# Side-chain replacements in a minibinder against SCO1/SenC

The target, the electron transport protein SCO1/SenC from Methylobacteriaceae, offers a site where small nonpolar side chains and exposed backbone lie among charges of both signs. A binder must cover the nonpolar surface without stranding polar groups away from water.

Target sequence: MTPPPRHRSVRRLRPRRARAASLLALLLLPVAAPGLRAEPSARPGPAAAGAGLLAGHFRLVDPAGRTIDSDMLAGKPYGLFFGFTHCPDICPTTLAQLSTALRGIADPDLRIYFVTLDPERDTPAALASYMQSFDPRIVALGSERAAIDEAVASFGVVAERTALPEGRYTYAHTAAVLVVDENGLIADRVSAKMEPMALAARLAPLARPPETAR

Starting minibinder, 93 residues: GEERRRRKERLERIKKEMEETLEKIEEYLEEHGAGPGDPAYEEWERALEEFEEIFGGDPDEFLEWDGDPTEDDLALFNDMALVLKFAYKKVQQ

Modelled complex:
Amino acid sequence: MTPPPRHRSVRRLRPRRARAASLLALLLLPVAAPGLRAEPSARPGPAAAGAGLLAGHFRLVDPAGRTIDSDMLAGKPYGLFFGFTHCPDICPTTLAQLSTALRGIADPDLRIYFVTLDPERDTPAALASYMQSFDPRIVALGSERAAIDEAVASFGVVAERTALPEGRYTYAHTAAVLVVDENGLIADRVSAKMEPMALAARLAPLARPPETAR
Amino acid sequence: GEERRRRKERLERIKKEMEETLEKIEEYLEEHGAGPGDPAYEEWERALEEFEEIFGGDPDEFLEWDGDPTEDDLALFNDMALVLKFAYKKVQQ
């Protein structure tokens, strides 16, 4: 008995490693049921199942010209958010939500890095001016295109330049805030679209326990 | 509640967008007779490998998931939709 044919079977054409190993992994994942309606699927959602063990890296520059190298951040968790200053809505909204949430976290050494995707327009001066409206623990980073592209790729961030009329352009990109643990691994991918206290709870791992009692 | 219903509706819209993009890719490959060795076919195969590396599964696995999405889930599904759209642009080149 052959399995029933599916239209989407054509696009798979090469079911490379989806055979036995992938099916077994899916069956072993724990079920997370935070809501009342977990009925349609026993598998946890991709966020609960997909906290990757990626070890991202970057070597970028803050507006004062200081190099920030992720290797030098080892032993210290940090937040990471990719955007650009010409973003009309999602980036300033996210940064404002982060600022509100950080008011509930009394750790002056906590850092969230705002990495620009758009070095041609986001000069150090532009970044410095842009960040004035947000919590000072959010530090803008830029650099040459190659360094930014490497950081984007290493953290599994989605980013693509999109042309607009009149020679303008924008970026379509991952809007989640990455929580990178003290080992340099992505431990969480957080949507800022939530209540300030809930967001602060999700960002709490960025605060060092010995100096911060919350 | 109402918030769970809104998140479910958003998930279904994103899935519909992903399905539409996948269908466009399949139609493009069929229309151009693309198979192994053809640049468009090889680009799509590369895009599927990239998708699996980023998200830990293929698009069909995520389209089949029908649970109660969190905001984190919706953010990931949005990223999936973007990767597929970028793949479609590359396949056409």

All structures and outcomes here are computed predictions, untested by experiment. Each trial makes one replacement in the binder and compares it with the baseline, the best design so far.

## Trial 1: D72->L

Q: Is the D72->L variant better, worse or the same as the baseline for binding?

A: About the same, by prediction. On helix 4, D72 hydrogen-bonds to the target's S191 backbone and pairs with R202, but lies near acidic D188. Leucine instead rests against target A47, D188 and R189, while binder D79 loses its contacts as the pose shifts. Gains and losses may cancel, and D72 stays.

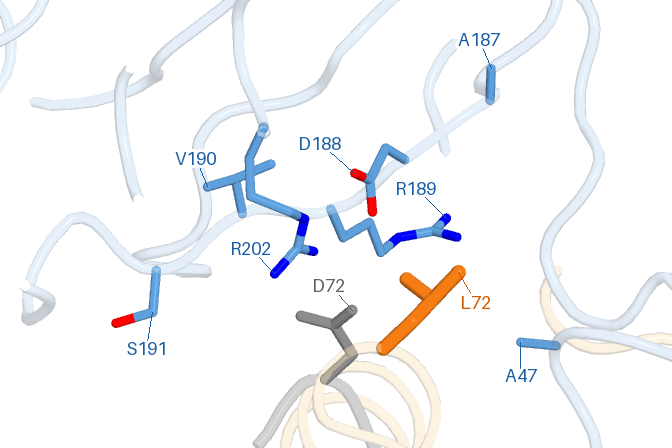
D72->L, with the old side chain gray, the new one orange, and target residues including A47, D188, R189, S191 and R202 blue. Only one of the repeated predictions is pictured each time, with dashes for its possible hydrogen bonds; a bond that most other predictions lack is treated as absent in the text.

## Trial 2: F77->Y

Q: What happens to binding with F77->Y?

A: Predicted binding stays put. Either ring on helix 4 lies against target P46, a common pairing of aromatic and proline. The hydroxyl seems to add little, so F77 remains.

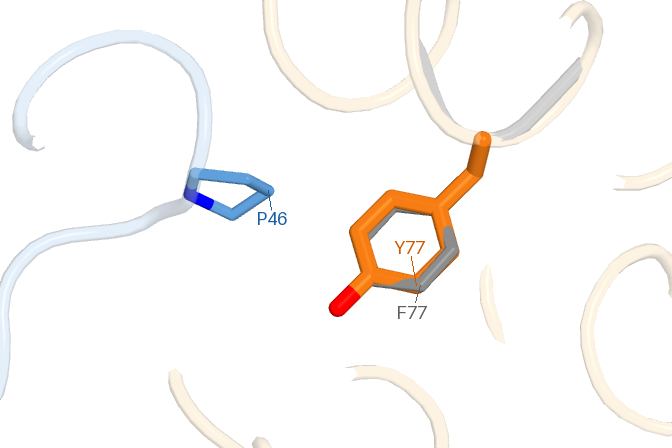
F77->Y beside target P46, with the old binder overlaid on the new pose.

## Trial 3: F86->Y

Q: Is F86->Y likely to strengthen binding?

A: No, it is predicted to weaken it. F86, on helix 4, leans against target E160, whereas the tyrosine variant cannot be placed reliably. The added hydroxyl may be hard to accommodate here.

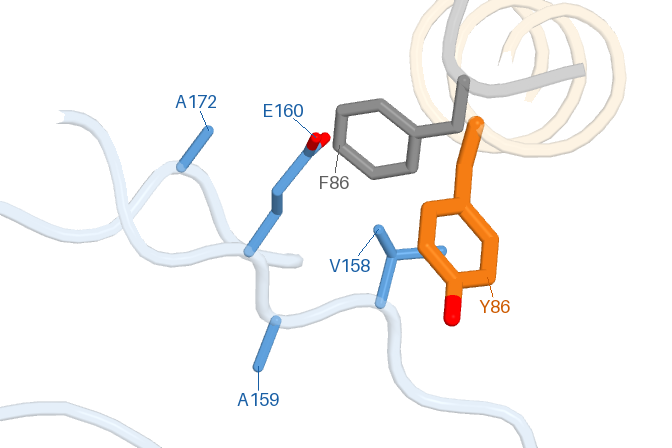
F86->Y with target V158, A159, E160 and A172.

## Trial 4: F86->N

Q: Does F86->N strengthen or weaken the complex?

A: It weakens the modelled complex. A small polar amide replaces the ring that meets target E160, and no dependable pose emerges. Lost nonpolar surface is a plausible cause, and the baseline is unchanged.

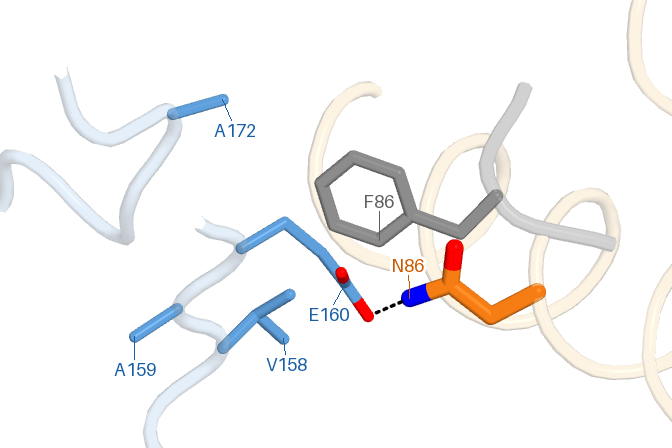
F86->N with target V158, A159, E160 and A172.

## Trial 5: E71->K

Q: Is the E71->K variant a tighter or a looser binder than the baseline?

A: Looser, as computed. E71 on helix 4 sits against target K193, so lysine would bring positive charges together. Repulsion is only an inference, since the variant's placement is uncertain. E71 is kept.

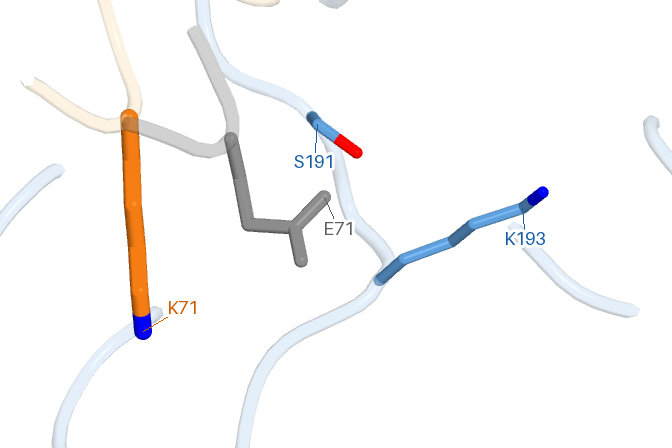
E71->K near target S191 and K193.

## Trial 6: E64->D

Q: With E64->D, would the complex be more or less stable?

A: About equally stable in the prediction. E64 on helix 3 only grazes target R43, and the shorter aspartate finds no lasting partner, so little seems at stake. Binder F86 gains contact with target A159 without evident benefit, and E64 stays.

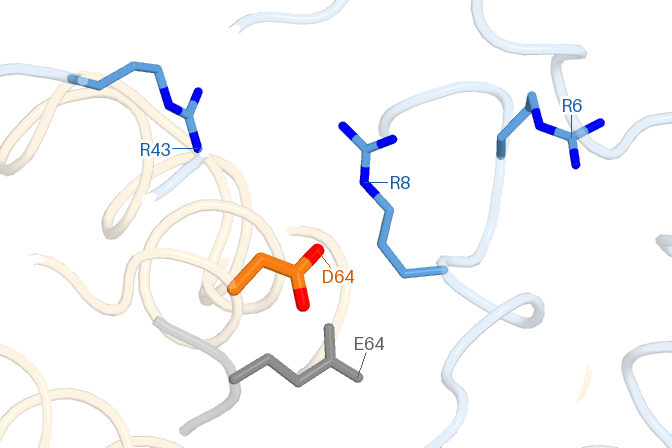
E64->D with target R6, R8 and R43.

## Trial 7: E49->Y

Q: Does the E49->Y variant bind better, worse or the same?

A: About the same by prediction, though its pose is doubtful. E49 on helix 2 has no persistent target contact, and there is no trustworthy evidence that tyrosine makes one. The baseline stands.

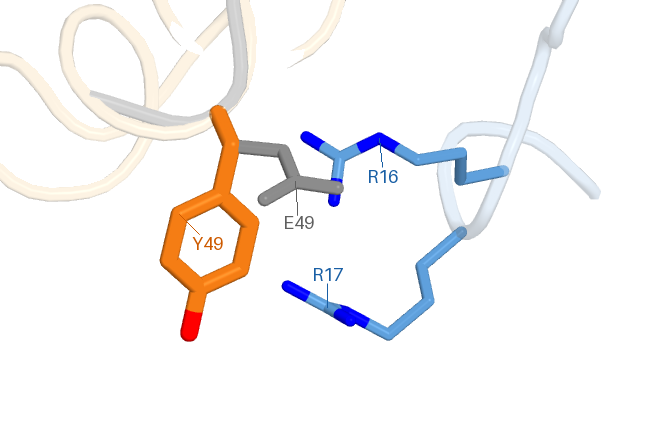
E49->Y overlaid on the earlier pose, with target R16 and R17.

## Trial 8: K89->Y

Q: What happens to binding if K89->Y goes in?

A: Predicted binding decreases, so K89 stays. This helix 4 lysine has no regular partner on the target, and the variant's position is unresolved. The contacts do not explain the loss.

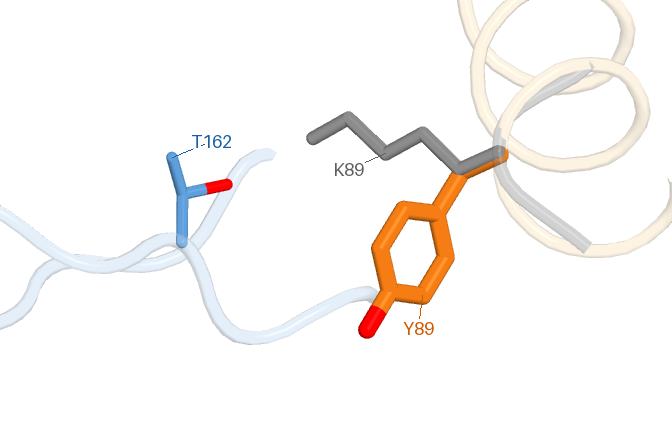
K89->Y overlaid on the earlier pose, with target T162.

## Trial 9: L76->Y

Q: Is L76->Y likely to strengthen binding?

A: Yes, that is the prediction, and Y76 enters the baseline. On helix 4, leucine covers target P46 and A47. Tyrosine keeps both and also reaches R189, and the fit of its broad ring against arginine may explain the gain. As the pose adjusts, binder I54 meets target G156, while binder W65 loses its packing and backbone hydrogen bond with target P44.

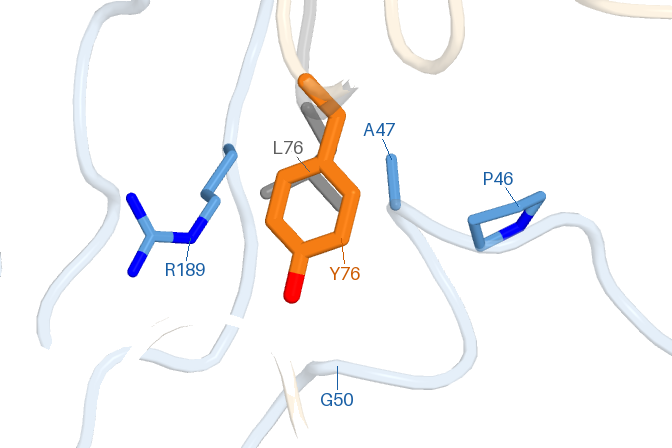
L76->Y with target P46, A47, G50 and R189.

## Trial 10: Y41->E

Q: Does Y41->E strengthen or weaken the complex?

A: It is expected to weaken it. Y41 on helix 2 touches target L13, and a charged glutamate is presumably a poorer neighbour for leucine. The variant has no reliable pose to confirm this, and Y41 remains.

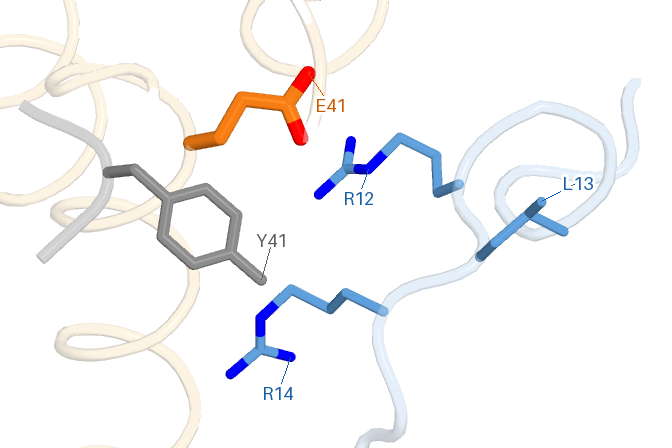
Y41->E with target R12, L13 and R14.

## Trial 11: V83->L

Q: Relative to the baseline, is the V83->L variant tighter or looser?

A: Far tighter, by prediction, and L83 is carried forward. Both side chains on helix 4 contact target V158, but leucine reaches farther and may fill the space better. The pose moves, and binder D79 and L82 lose touch with that valine. The contacts alone do not account for so large a gain.

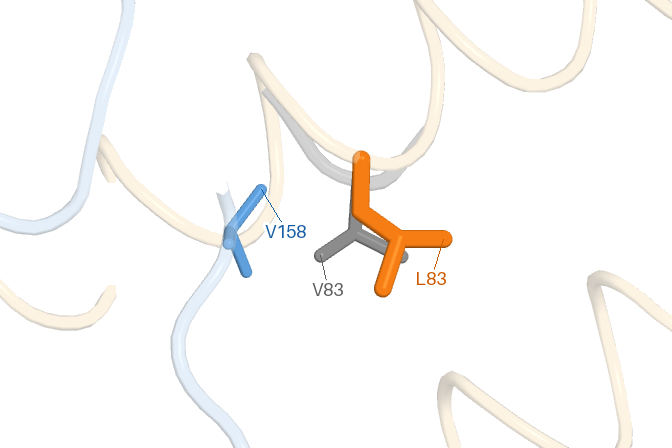
V83->L beside target V158.

## Trial 12: F86->I

Q: If F86->I went in, would the complex be more or less stable?

A: More stable as modelled, so I86 joins the baseline. Before the replacement, F86 spans target V158, A159, E160 and A172, whereas isoleucine touches only E160. In the shifted pose, binder L82 regains target V158 and binder K89 meets E160, although binder D60 loses its salt bridge to target R12. A compact nonpolar side chain may let helix 4 settle better, which would also fit the losses with bulky tyrosine and polar asparagine on the earlier baseline.

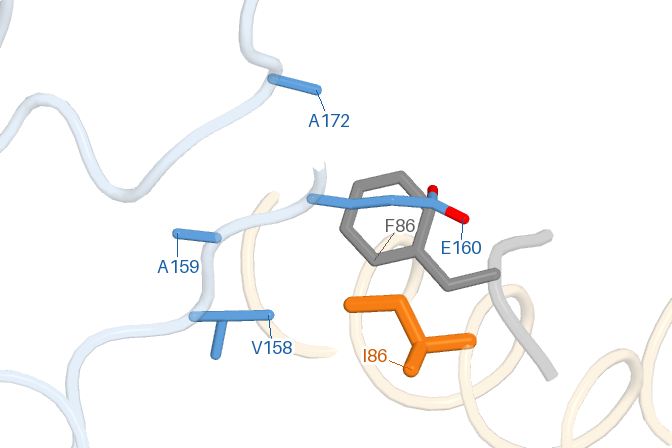
F86->I with target V158, A159, E160 and A172.

## Trial 13: R10->D

Q: Is the R10->D variant better, worse or the same for binding?

A: Much the same, as computed. R10 on helix 1 lies near the like charge of target K193. Aspartate removes that pairing but forms no lasting contact, suggesting that the repulsion costs little. R10 stays.

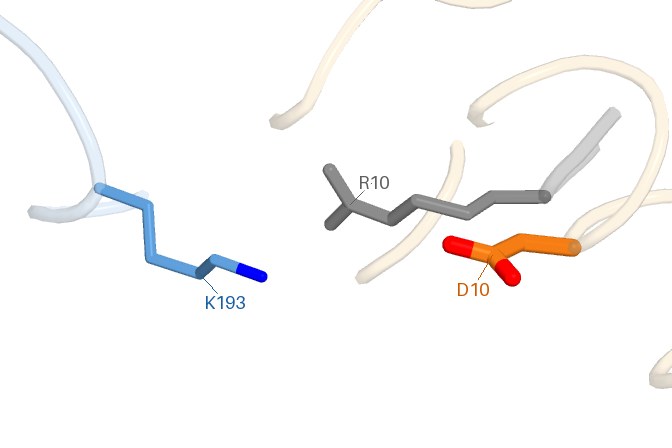
R10->D near target K193.

## Trial 14: E61->D

Q: What does E61->D do to binding?

A: Predicted binding holds level. E61 on helix 3 has no settled partner, while aspartate forms salt bridges with target R16 and R19, and the shifted pose brings binder E53 against target L54. Such charge pairs may barely repay the cost of shedding water. E61 is retained.

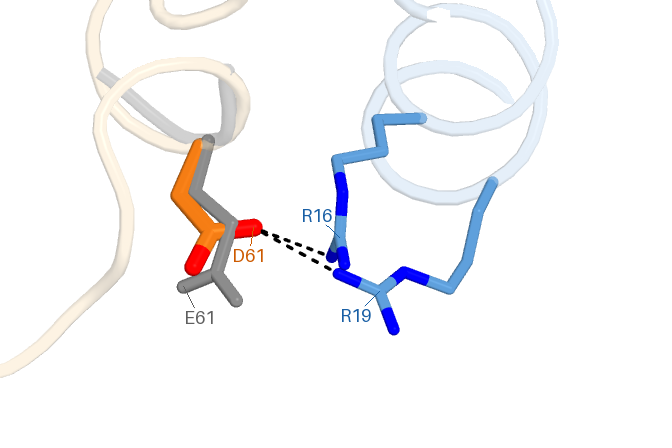
E61->D with target R16 and R19, the old binder overlaid on the new pose.

## Trial 15: L83->E

Q: Is L83->E likely to strengthen binding?

A: No, it is predicted to weaken it greatly, so L83 stays. Glutamate puts a charge where leucine meets target V158, and the variant cannot be positioned with confidence. Together with the valine result, this suggests a need for both nonpolar character and reach.

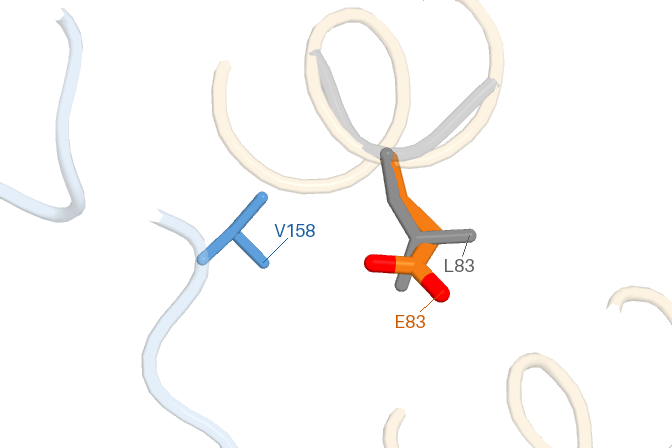
L83->E overlaid on the earlier pose, with target V158.

## The design with L76->Y + V83->L + F86->I

The best design in the series carries L76->Y + V83->L + F86->I. It is predicted to bind far better than the start, with a confidently modelled interface.

Final sequence: GEERRRRKERLERIKKEMEETLEKIEEYLEEHGAGPGDPAYEEWERALEEFEEIFGGDPDEFLEWDGDPTEDDLAYFNDMALLLKIAYKKVQQ

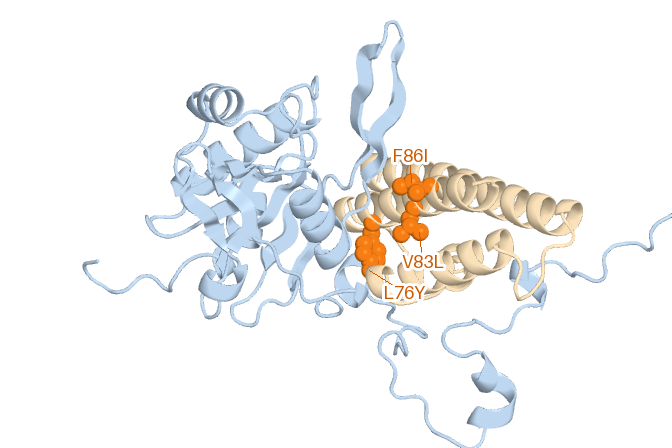
The whole final complex, with the target pale blue, the binder pale orange, and the side chains from L76->Y + V83->L + F86->I as orange spheres.

## What this target wants from a binder

The predictions favor an interface carried by helix 4. They prefer leucine at binder position 83 against target V158, a compact nonpolar isoleucine at 86 beside target E160, and tyrosine at 76 spanning target P46, A47 and R189. Binder F62, W65, D73 and F77 also surround that proline, while binder L82 covers target V158, A172 and H173.

Polar contacts complete the modelled interface. Binder E71 lies against target K193, binder K89 forms a salt bridge with target E160, and binder D73 and D79 hydrogen-bond to the target's A47 backbone and T174, respectively. Position 72 tolerates aspartate or leucine, and 77 takes phenylalanine or tyrosine.

The predictions argue against glutamate at binder position 83 above all, and also against glutamate at 41, lysine at 71, tyrosine or asparagine at 86, and tyrosine at 89. Adjusting charged residues at 10, 49, 61 and 64 brings no computed benefit, even where salt bridges appear. The predicted gains come from the size and shape of the packing side chains on helix 4.